Substitutions in a nanobody against a DUF2829 domain-containing protein

The target, a DUF2829 domain-containing protein from Eubacteriales: MQQVLIIPVLLEERRMRPYSTYLSYKNIEQRMIHMTFEQILPELKAGKKVIRNGWSGAELYVKLVGEGQHDGEKLNPYFLINVSGEGYTVFSPTVCDILADDWKIIE

The starting nanobody, numbered sequentially rather than by an antibody scheme: QVKLEESGGGLVQAGRSLRLSCAASEHLSNNYNVGWFRQAPGKERESVAVIGAGGSYISYADSVKGRFTISRDNAKKTLYLQMNSLKPEDTAVYYCAAKKPGSPSGISWGQGTQVTVSS

Predicted complex (target, then binder):
């Protein structure tokens, strides 16, 4: 199970280095990437997707949808959450979400 | 660029405790994700414990859960690792690490402190 999860894309990115060295380096950085909501909010505004590390599995990501229109009426910006098996729904962060420091960026 | 300096390593008997300290040149809380990593001879550097900038996210390697505790003192600009019930397999160079979340800069590392656990 474990080594099968190491995808070919990682091998291509590391043509000049051993695969295990590249993966170890990347895992170290991933453990250090968690952020507060304040820190990920500019990234959401830039079109990035984010997730909380503490979410247990159905949540795939949150994104910001900028200003738009619906039936000719202005639609103000809002967050969407993509939930596995359910699709998108509006995401309204709780106080706990806003105060959390386990956010991370998904690209 | 934050500077990090580890201290508190040494030779200790198995079953005993040791506390590592990491002095930082800047305040850690709300600025840096910080952590302890270790590297034994012939092995790759591995994560031991990490605490997020906000203080709510804390993660431990499975091999140290229940024995090691990471903490920080923002006023003293210091990160700690309390290591209890030490085992010979905990022998390694221990590194303090800090990363500003969202920054393109890489991880800042200390120079390391040797911990040797004898039988």
């Amino acid at each position: 199970m474990q080594q099968v999860l190491i995808i070919p894309v990682l091998l291509e990115e590391r043509r000049m280095r051993p695969y295990s060295t590249y993966l170890s380096y990347k895992n170290i950085e991933q453990r250090m990437i968690h952020m507060t909501f304040e820190q990920i909010l500019p990234e959401l505004k830039a079109g990035k997707k984010v997730i909380r590390n503490g979410w247990s599995g159905a949540e795939l990501y949150v994104k910001l949808v900028g200003e738009g229109q619906h039936d000719g009426e202005k639609l103000n910006p809002y967050f969407l959450i993509n939930v596995s098996g359910e699709g998108y729904t509006v995401f309204s962060p709780t106080v706990c979400d806003i105060l959390a420091d386990d956010w991370k960026i998904i690209e | 660029q934050v500077k990090l300096e580890e201290s508190g390593g040494g030779l200790v008997q198995a079953g005993r405790s040791l506390r590592l300290s990491c002095a930082a040149s800047e305040h850690l809380s709300n600025n840096y994700n910080v952590g302890w990593f270790r590297q034994a001879p012939g092995k790759e550097r591995e994560s031991v414990a990490v605490i997020g900038a906000g203080g709510s996210y804390i993660s431990y390697a499975d091999s140290v859960k229940g024995r090691f505790t990471i903490s920080r003192d923002n006023a003293k600009k210091t990160l700690y690792l309390q290591m209890n019930s030490l085992k010979p397999e905990d022998t390694a160079v221990y590194y303090c690490a800090a990363k500003k979340p969202g920054s393109p800069s890489g991880i800042s590392w200390g120079q390391g402190t040797q911990v040797t656990v004898s039988s």

All structures and outcomes here were predicted rather than measured, and real binding may differ.

1. The G35Y variant showed greatly reduced predicted binding compared with the starting design, the first parent sequence. G35, in the binder's CDR1, had only grazed target M32, and with tyrosine there the complex could not be modelled confidently. There was probably no room for a ring.

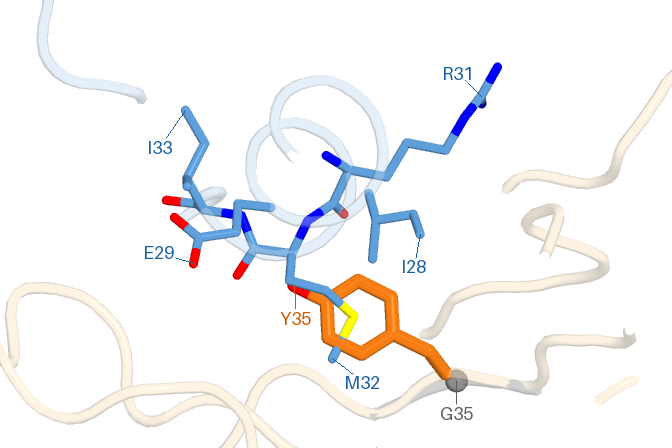
G35Y overlaid on the parent pose, with the old residue gray, the new one orange, and target I28, E29, R31, M32 and I33 blue. The close-ups each come from a single predicted structure, whose polar contacts are dashed; a bond that most other predictions lack is treated as absent in the text.

2. In the model, A98F left the binder about as sticky as before, and it was not kept. Like the alanine, this CDR3 phenylalanine only brushed target M32. Elsewhere, binder E44 traded a hydrogen bond to target S24 for packing on T21, while binder N31 and P101 picked up target Q39 and H34, respectively, to no net benefit.

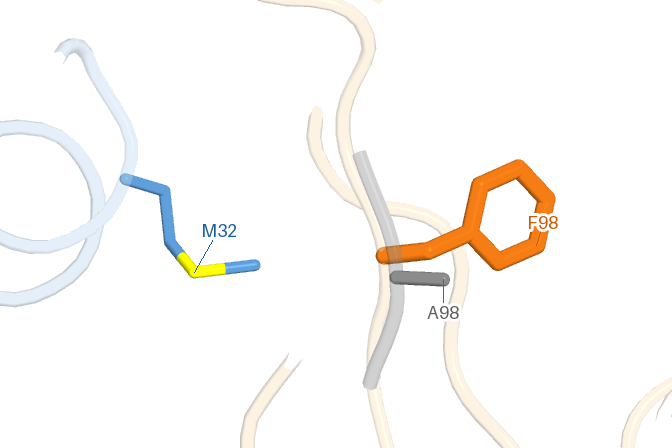
A98F beside target M32.

3. Taken on its own, N30Y appeared to disfavor binding in the prediction. Binder N30, in CDR1, had made only glancing contact with target Q39, and the variant gave no reliable pose, so the contacts did not explain the loss.

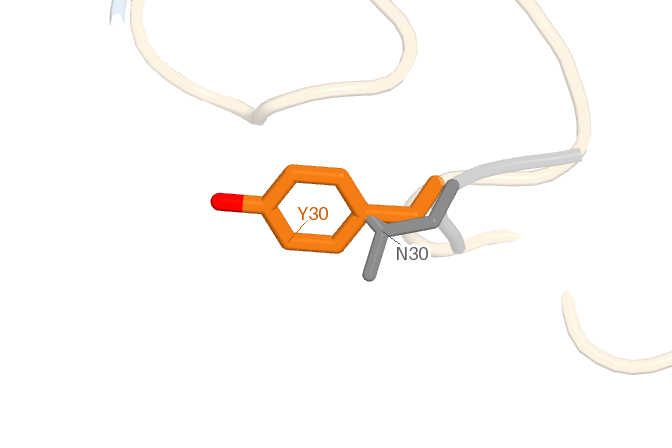
N30Y, with no target residue close enough to be drawn.

4. For K99F, the predicted consequence was a loss of binding. The lysine, in the binder's CDR3, had rested against target M32, whereas the variant could not be placed with confidence. Aromatic rings often pair well with methionine, but this spot may suit a slender, flexible chain better.

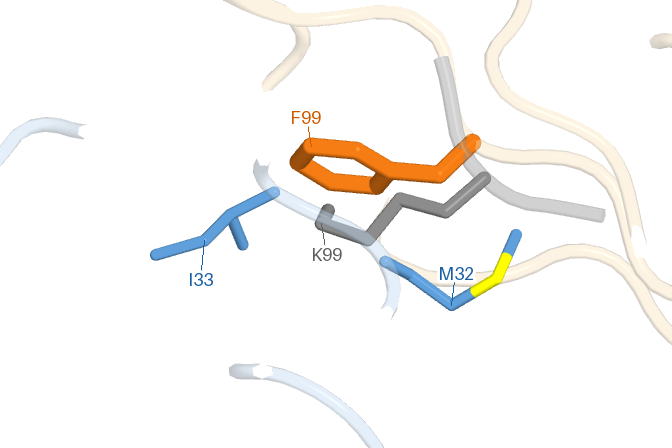
K99F near target M32 and I33.

5. Given Y57G, the nanobody was expected to bind worse. This CDR2 tyrosine had hydrogen-bonded to target H34 and lain against H34, D101 and D102, with its backbone also bonding to D101. Glycine left the pose uncertain, plausibly because it removed the ring's packing and loosened the loop.

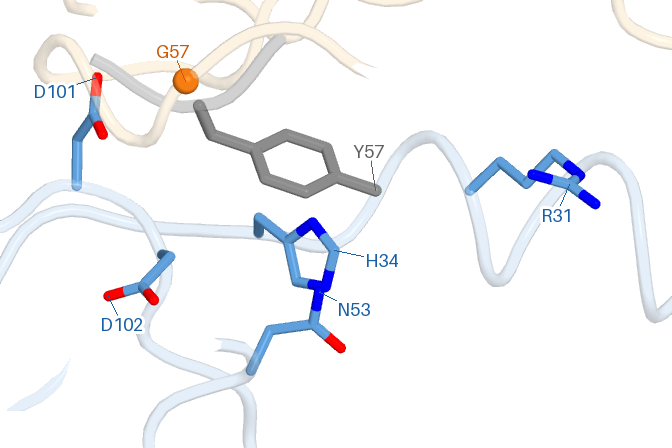
Y57G overlaid on the parent pose, with target R31, H34, N53, D101 and D102.

6. The variant carrying N33S and I107T showed reduced predicted binding. Binder N33, in CDR1, had hydrogen-bonded to the backbone of target M32 and H34, while binder I107, in CDR3, had leaned on target E29 and M32. No dependable pose emerged. Serine may have been too short, or threonine too polar, but the two effects could not be separated.

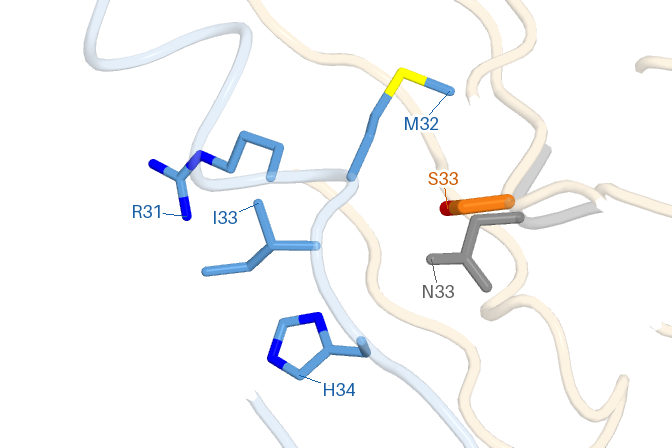
N33S with target R31, M32, I33 and H34.

7. N33Y rendered the modelled binder far less sticky toward the target, with no trustworthy pose. Asparagine's compact amide can both donate and accept hydrogen bonds, which suits the exposed backbone at target M32 and H34. A tyrosine probably gave up those bonds and crowded the site as well.

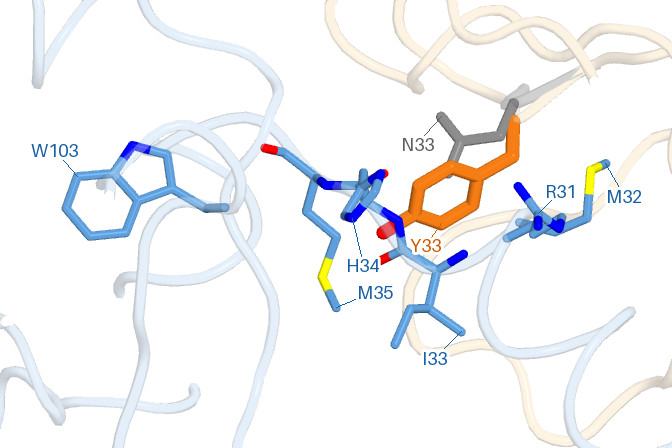
N33Y overlaid on the parent pose, with target R31 through M35 and W103.

8. By itself, G54S was predicted to disfavor binding. This glycine in the binder's CDR2 had lain just within reach of target T36 and D101. The serine variant's placement was uncertain, and such light contacts offered no clear reason for the decline.

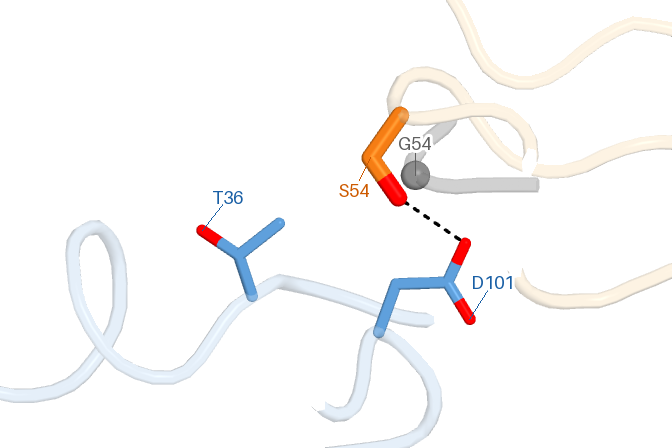
G54S near target T36 and D101.

9. The computed effect of G52N on complex formation was a loss. Binder G52, also in CDR2, had skimmed target D101, and the asparagine variant had no well-defined pose. A side chain here may have disturbed the loop that presented the backbone of binder residues 55 to 57 to that aspartate.

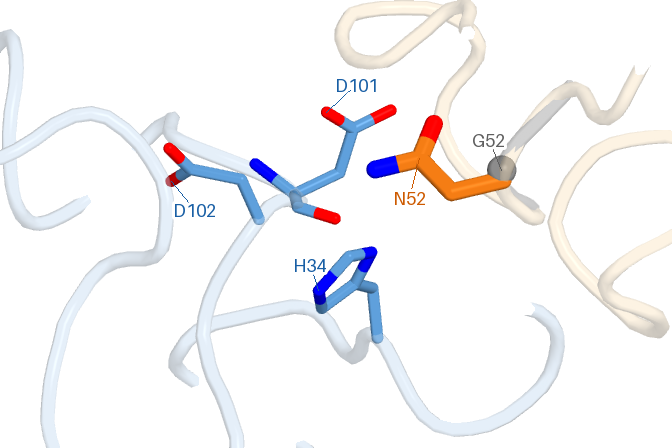
G52N overlaid on the parent pose, with target H34, D101 and D102.

10. With G52A, the nanobody was likewise expected to bind worse, and again it could not be docked confidently. Even a methyl group was unfavorable near target D101, which suggested a need for glycine's small size or backbone freedom. The starting design remained the parent sequence.

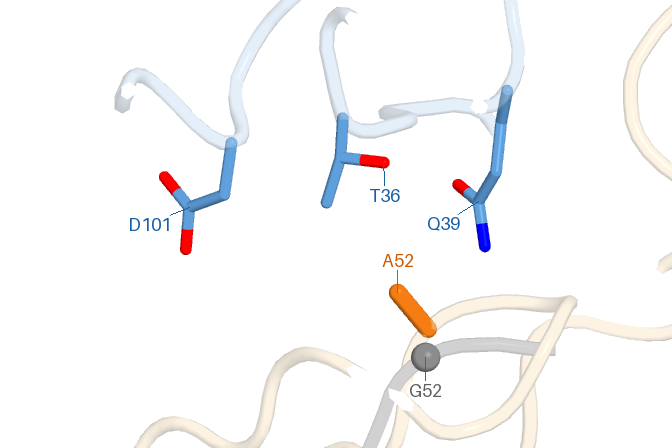
G52A with target T36, Q39 and D101.

11. The A53Q variant showed improved predicted binding and became the parent sequence. The binder's CDR2 alanine had made no consistent contact, whereas glutamine lay against target T36 and hydrogen-bonded to Q39. Its length and amide tip apparently let it reach this polar patch. Binder S56 also gained a hydrogen bond to target D101, while binder P101 lost its packing on target Q39.

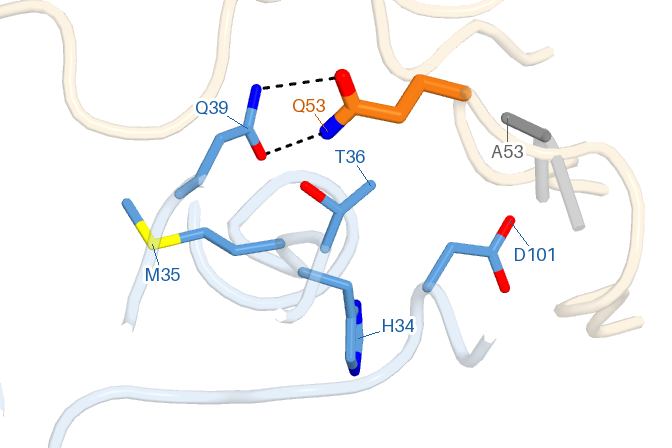
A53Q with target H34, M35, T36, Q39 and D101.

12. In the prediction, G52M made the binder far less sticky than the new parent sequence. The glycine's faint contact with target D101 gave way to an unresolved pose. Polar, small and long hydrophobic side chains had now all fared poorly here, consistent with a position that had no space for them.

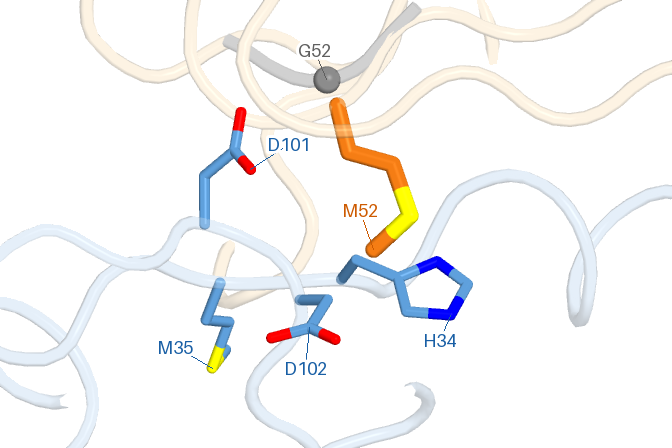
G52M overlaid on the parent pose, with target H34, M35, D101 and D102.

13. Taken together, S59Y and G102Q appeared to favor binding in the model, and both were carried forward. In the binder's CDR2, S59 had lacked a steady partner, but tyrosine packed against target R31 and hydrogen-bonded to it, as suits a polar ring beside arginine. In CDR3, G102 had scarcely met target M35, but glutamine packed on target M35 and Q39 and hydrogen-bonded to the latter. Binder P101 also gained contact with target I33, while binder S47 lost target R31. Either substitution, or both, could have produced the gain.

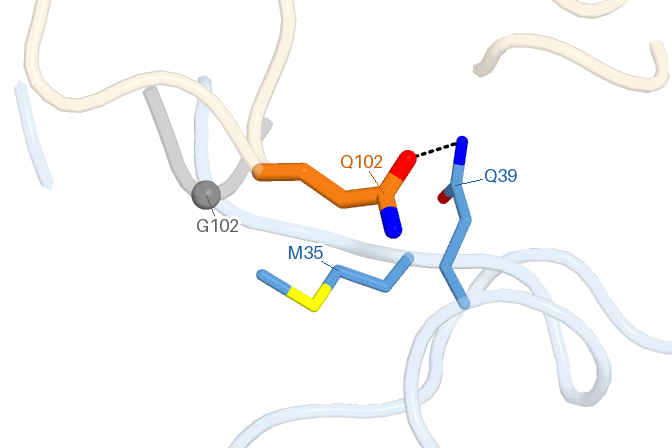
G102Q beside target M35 and Q39.

14. For Q53H, the predicted result was weaker complex formation. In the current parent sequence, binder Q53 hydrogen-bonded both to target Q39 and to the backbone of target H34. Histidine kept only the bond to Q39, so its stiffer ring probably could not bridge the two. Glutamine stayed.

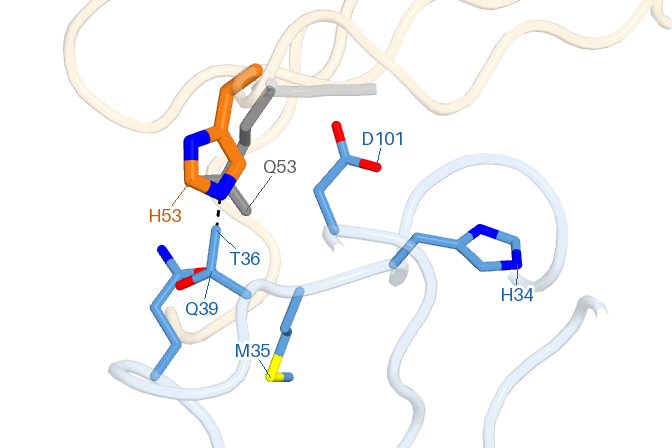
Q53H with target H34, M35, T36, Q39 and D101.

15. Given V34A, the nanobody was expected to bind much as before, and the parent sequence was retained. Valine and alanine at this CDR1 position each made only marginal contact with target M32, so the side chain seemed to contribute little to the interface.

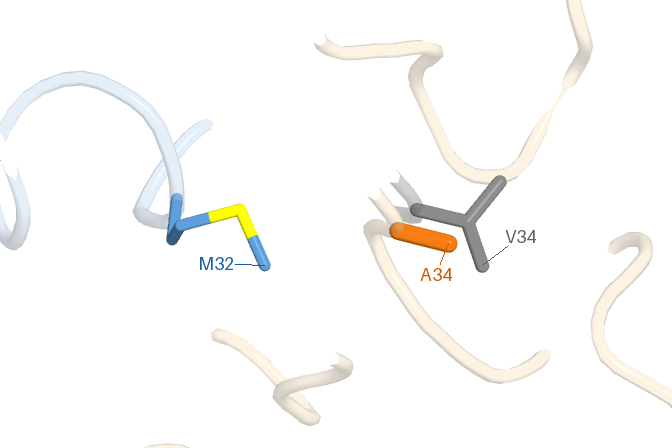
V34A near target M32.

16. The P101A variant showed essentially unchanged predicted binding and was not adopted. The binder's CDR3 proline had covered target I33, H34 and M35, and alanine still reached I33 and M35. Binder N33 took up packing on target H34, while binder I107 lost target M32. A small nonpolar group seemed sufficient here.

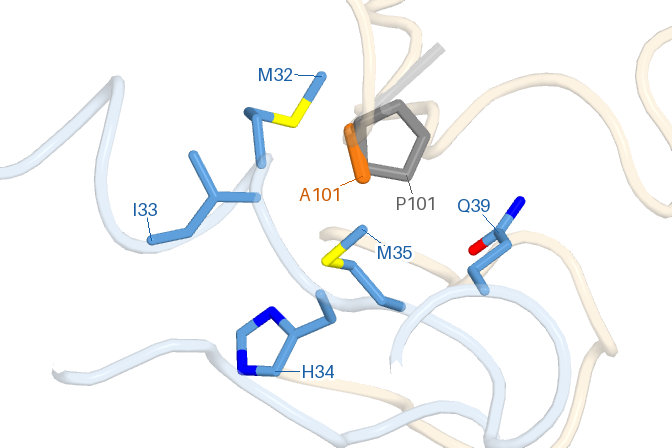
P101A with target M32 through M35 and Q39.

17. Together, N33V and Q102V rendered the modelled binder far less sticky, leaving no credible pose. Valine's side chain cannot make the hydrogen bonds that binder N33 had made to the backbone of target M32 and H34, or that binder Q102 had made to target Q39. The earlier losses at position 33 made it a suspect, but neither valine was tested alone.

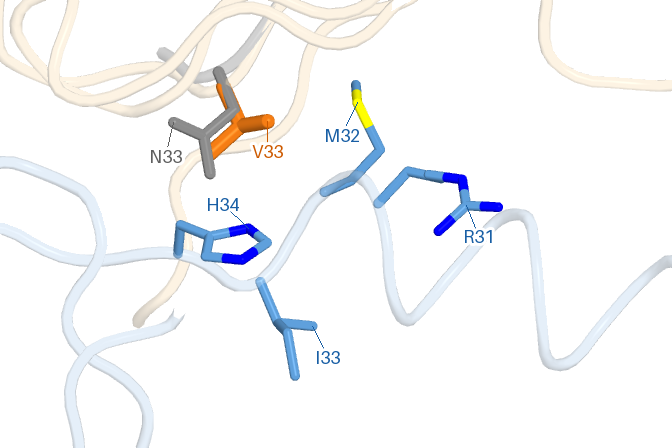
N33V overlaid on the parent pose, with target R31, M32, I33 and H34.

18. On its own, G54R was predicted to favor binding, and it was kept. By now the backbone of binder G54 hydrogen-bonded to target D101. Arginine preserved that bond, packed along target T36 and D101, formed a salt bridge with target E38 and hydrogen-bonded to the backbone of target L99. Elsewhere, binder V50 gained packing on target R31, binder R45 lost a backbone bond to target S24, and binder I107 lost target M32. Reach and positive charge probably suited this acidic patch in a way serine could not, although serine had been tried in an earlier parent sequence.

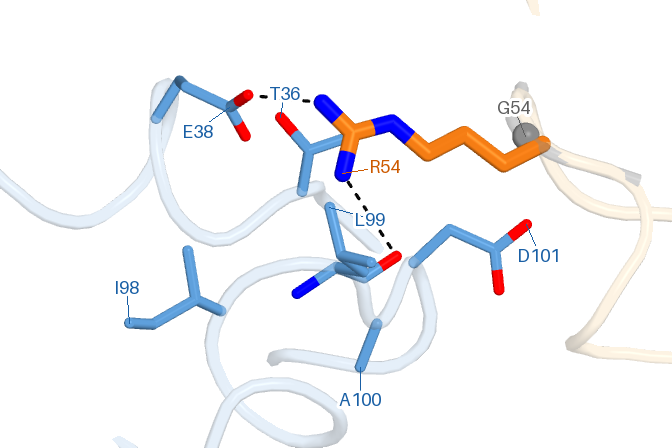
G54R with target T36, E38 and I98 through D101.

The best design carried A53Q, G54R, S59Y and G102Q. It was predicted to bind far better than the starting nanobody, with moderate confidence in the modelled interface.

Its sequence: QVKLEESGGGLVQAGRSLRLSCAASEHLSNNYNVGWFRQAPGKERESVAVIGQRGSYIYYADSVKGRFTISRDNAKKTLYLQMNSLKPEDTAVYYCAAKKPQSPSGISWGQGTQVTVSS

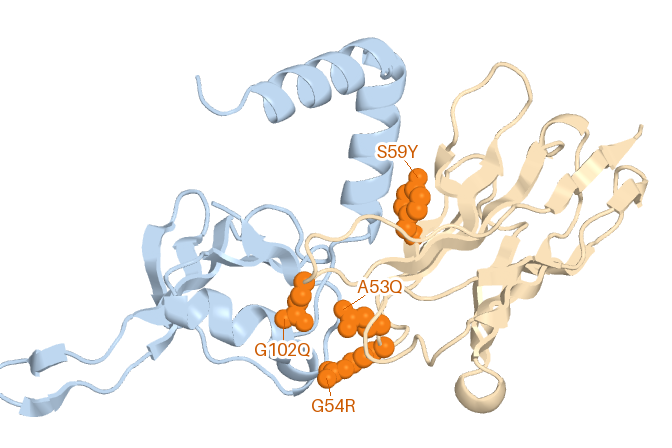
The whole final complex, with the target pale blue, the binder pale orange, and the side chains introduced by A53Q, G54R, S59Y and G102Q as orange spheres.

Overall, the predictions favored a binder that covered the target's hydrophobic I28 and M32 and satisfied the polar groups nearby. Binder F37, R45 and W109 lay against target I28, and binder N33, F37, V50 and K99 surrounded target M32, although the framework positions and V50 were never varied. The binder's CDR2 held target D101 through backbone hydrogen bonds from residues 53 to 57, with the ring of Y57 packed alongside.

The preferred binder side chains were a compact amide at 33 for the target backbone, a longer, flexible amide at 53 for target H34 and Q39, and arginine at 54 for target E38. Tyrosine at 59 and glutamine at 102 were favored as a pair, the first meeting target R31 and the second target M35 and Q39. Binder positions 34, 98 and 101 tolerated the substitutions tried, without benefit.

The predicted gains came from replacing small residues with longer ones that found a polar partner, but a small residue did not always mean spare room. The models argued against replacing binder G52, against aromatic rings at binder positions 30, 33, 35 and 99, against histidine at 53 or serine at 54, and against stripping the side chain from Y57.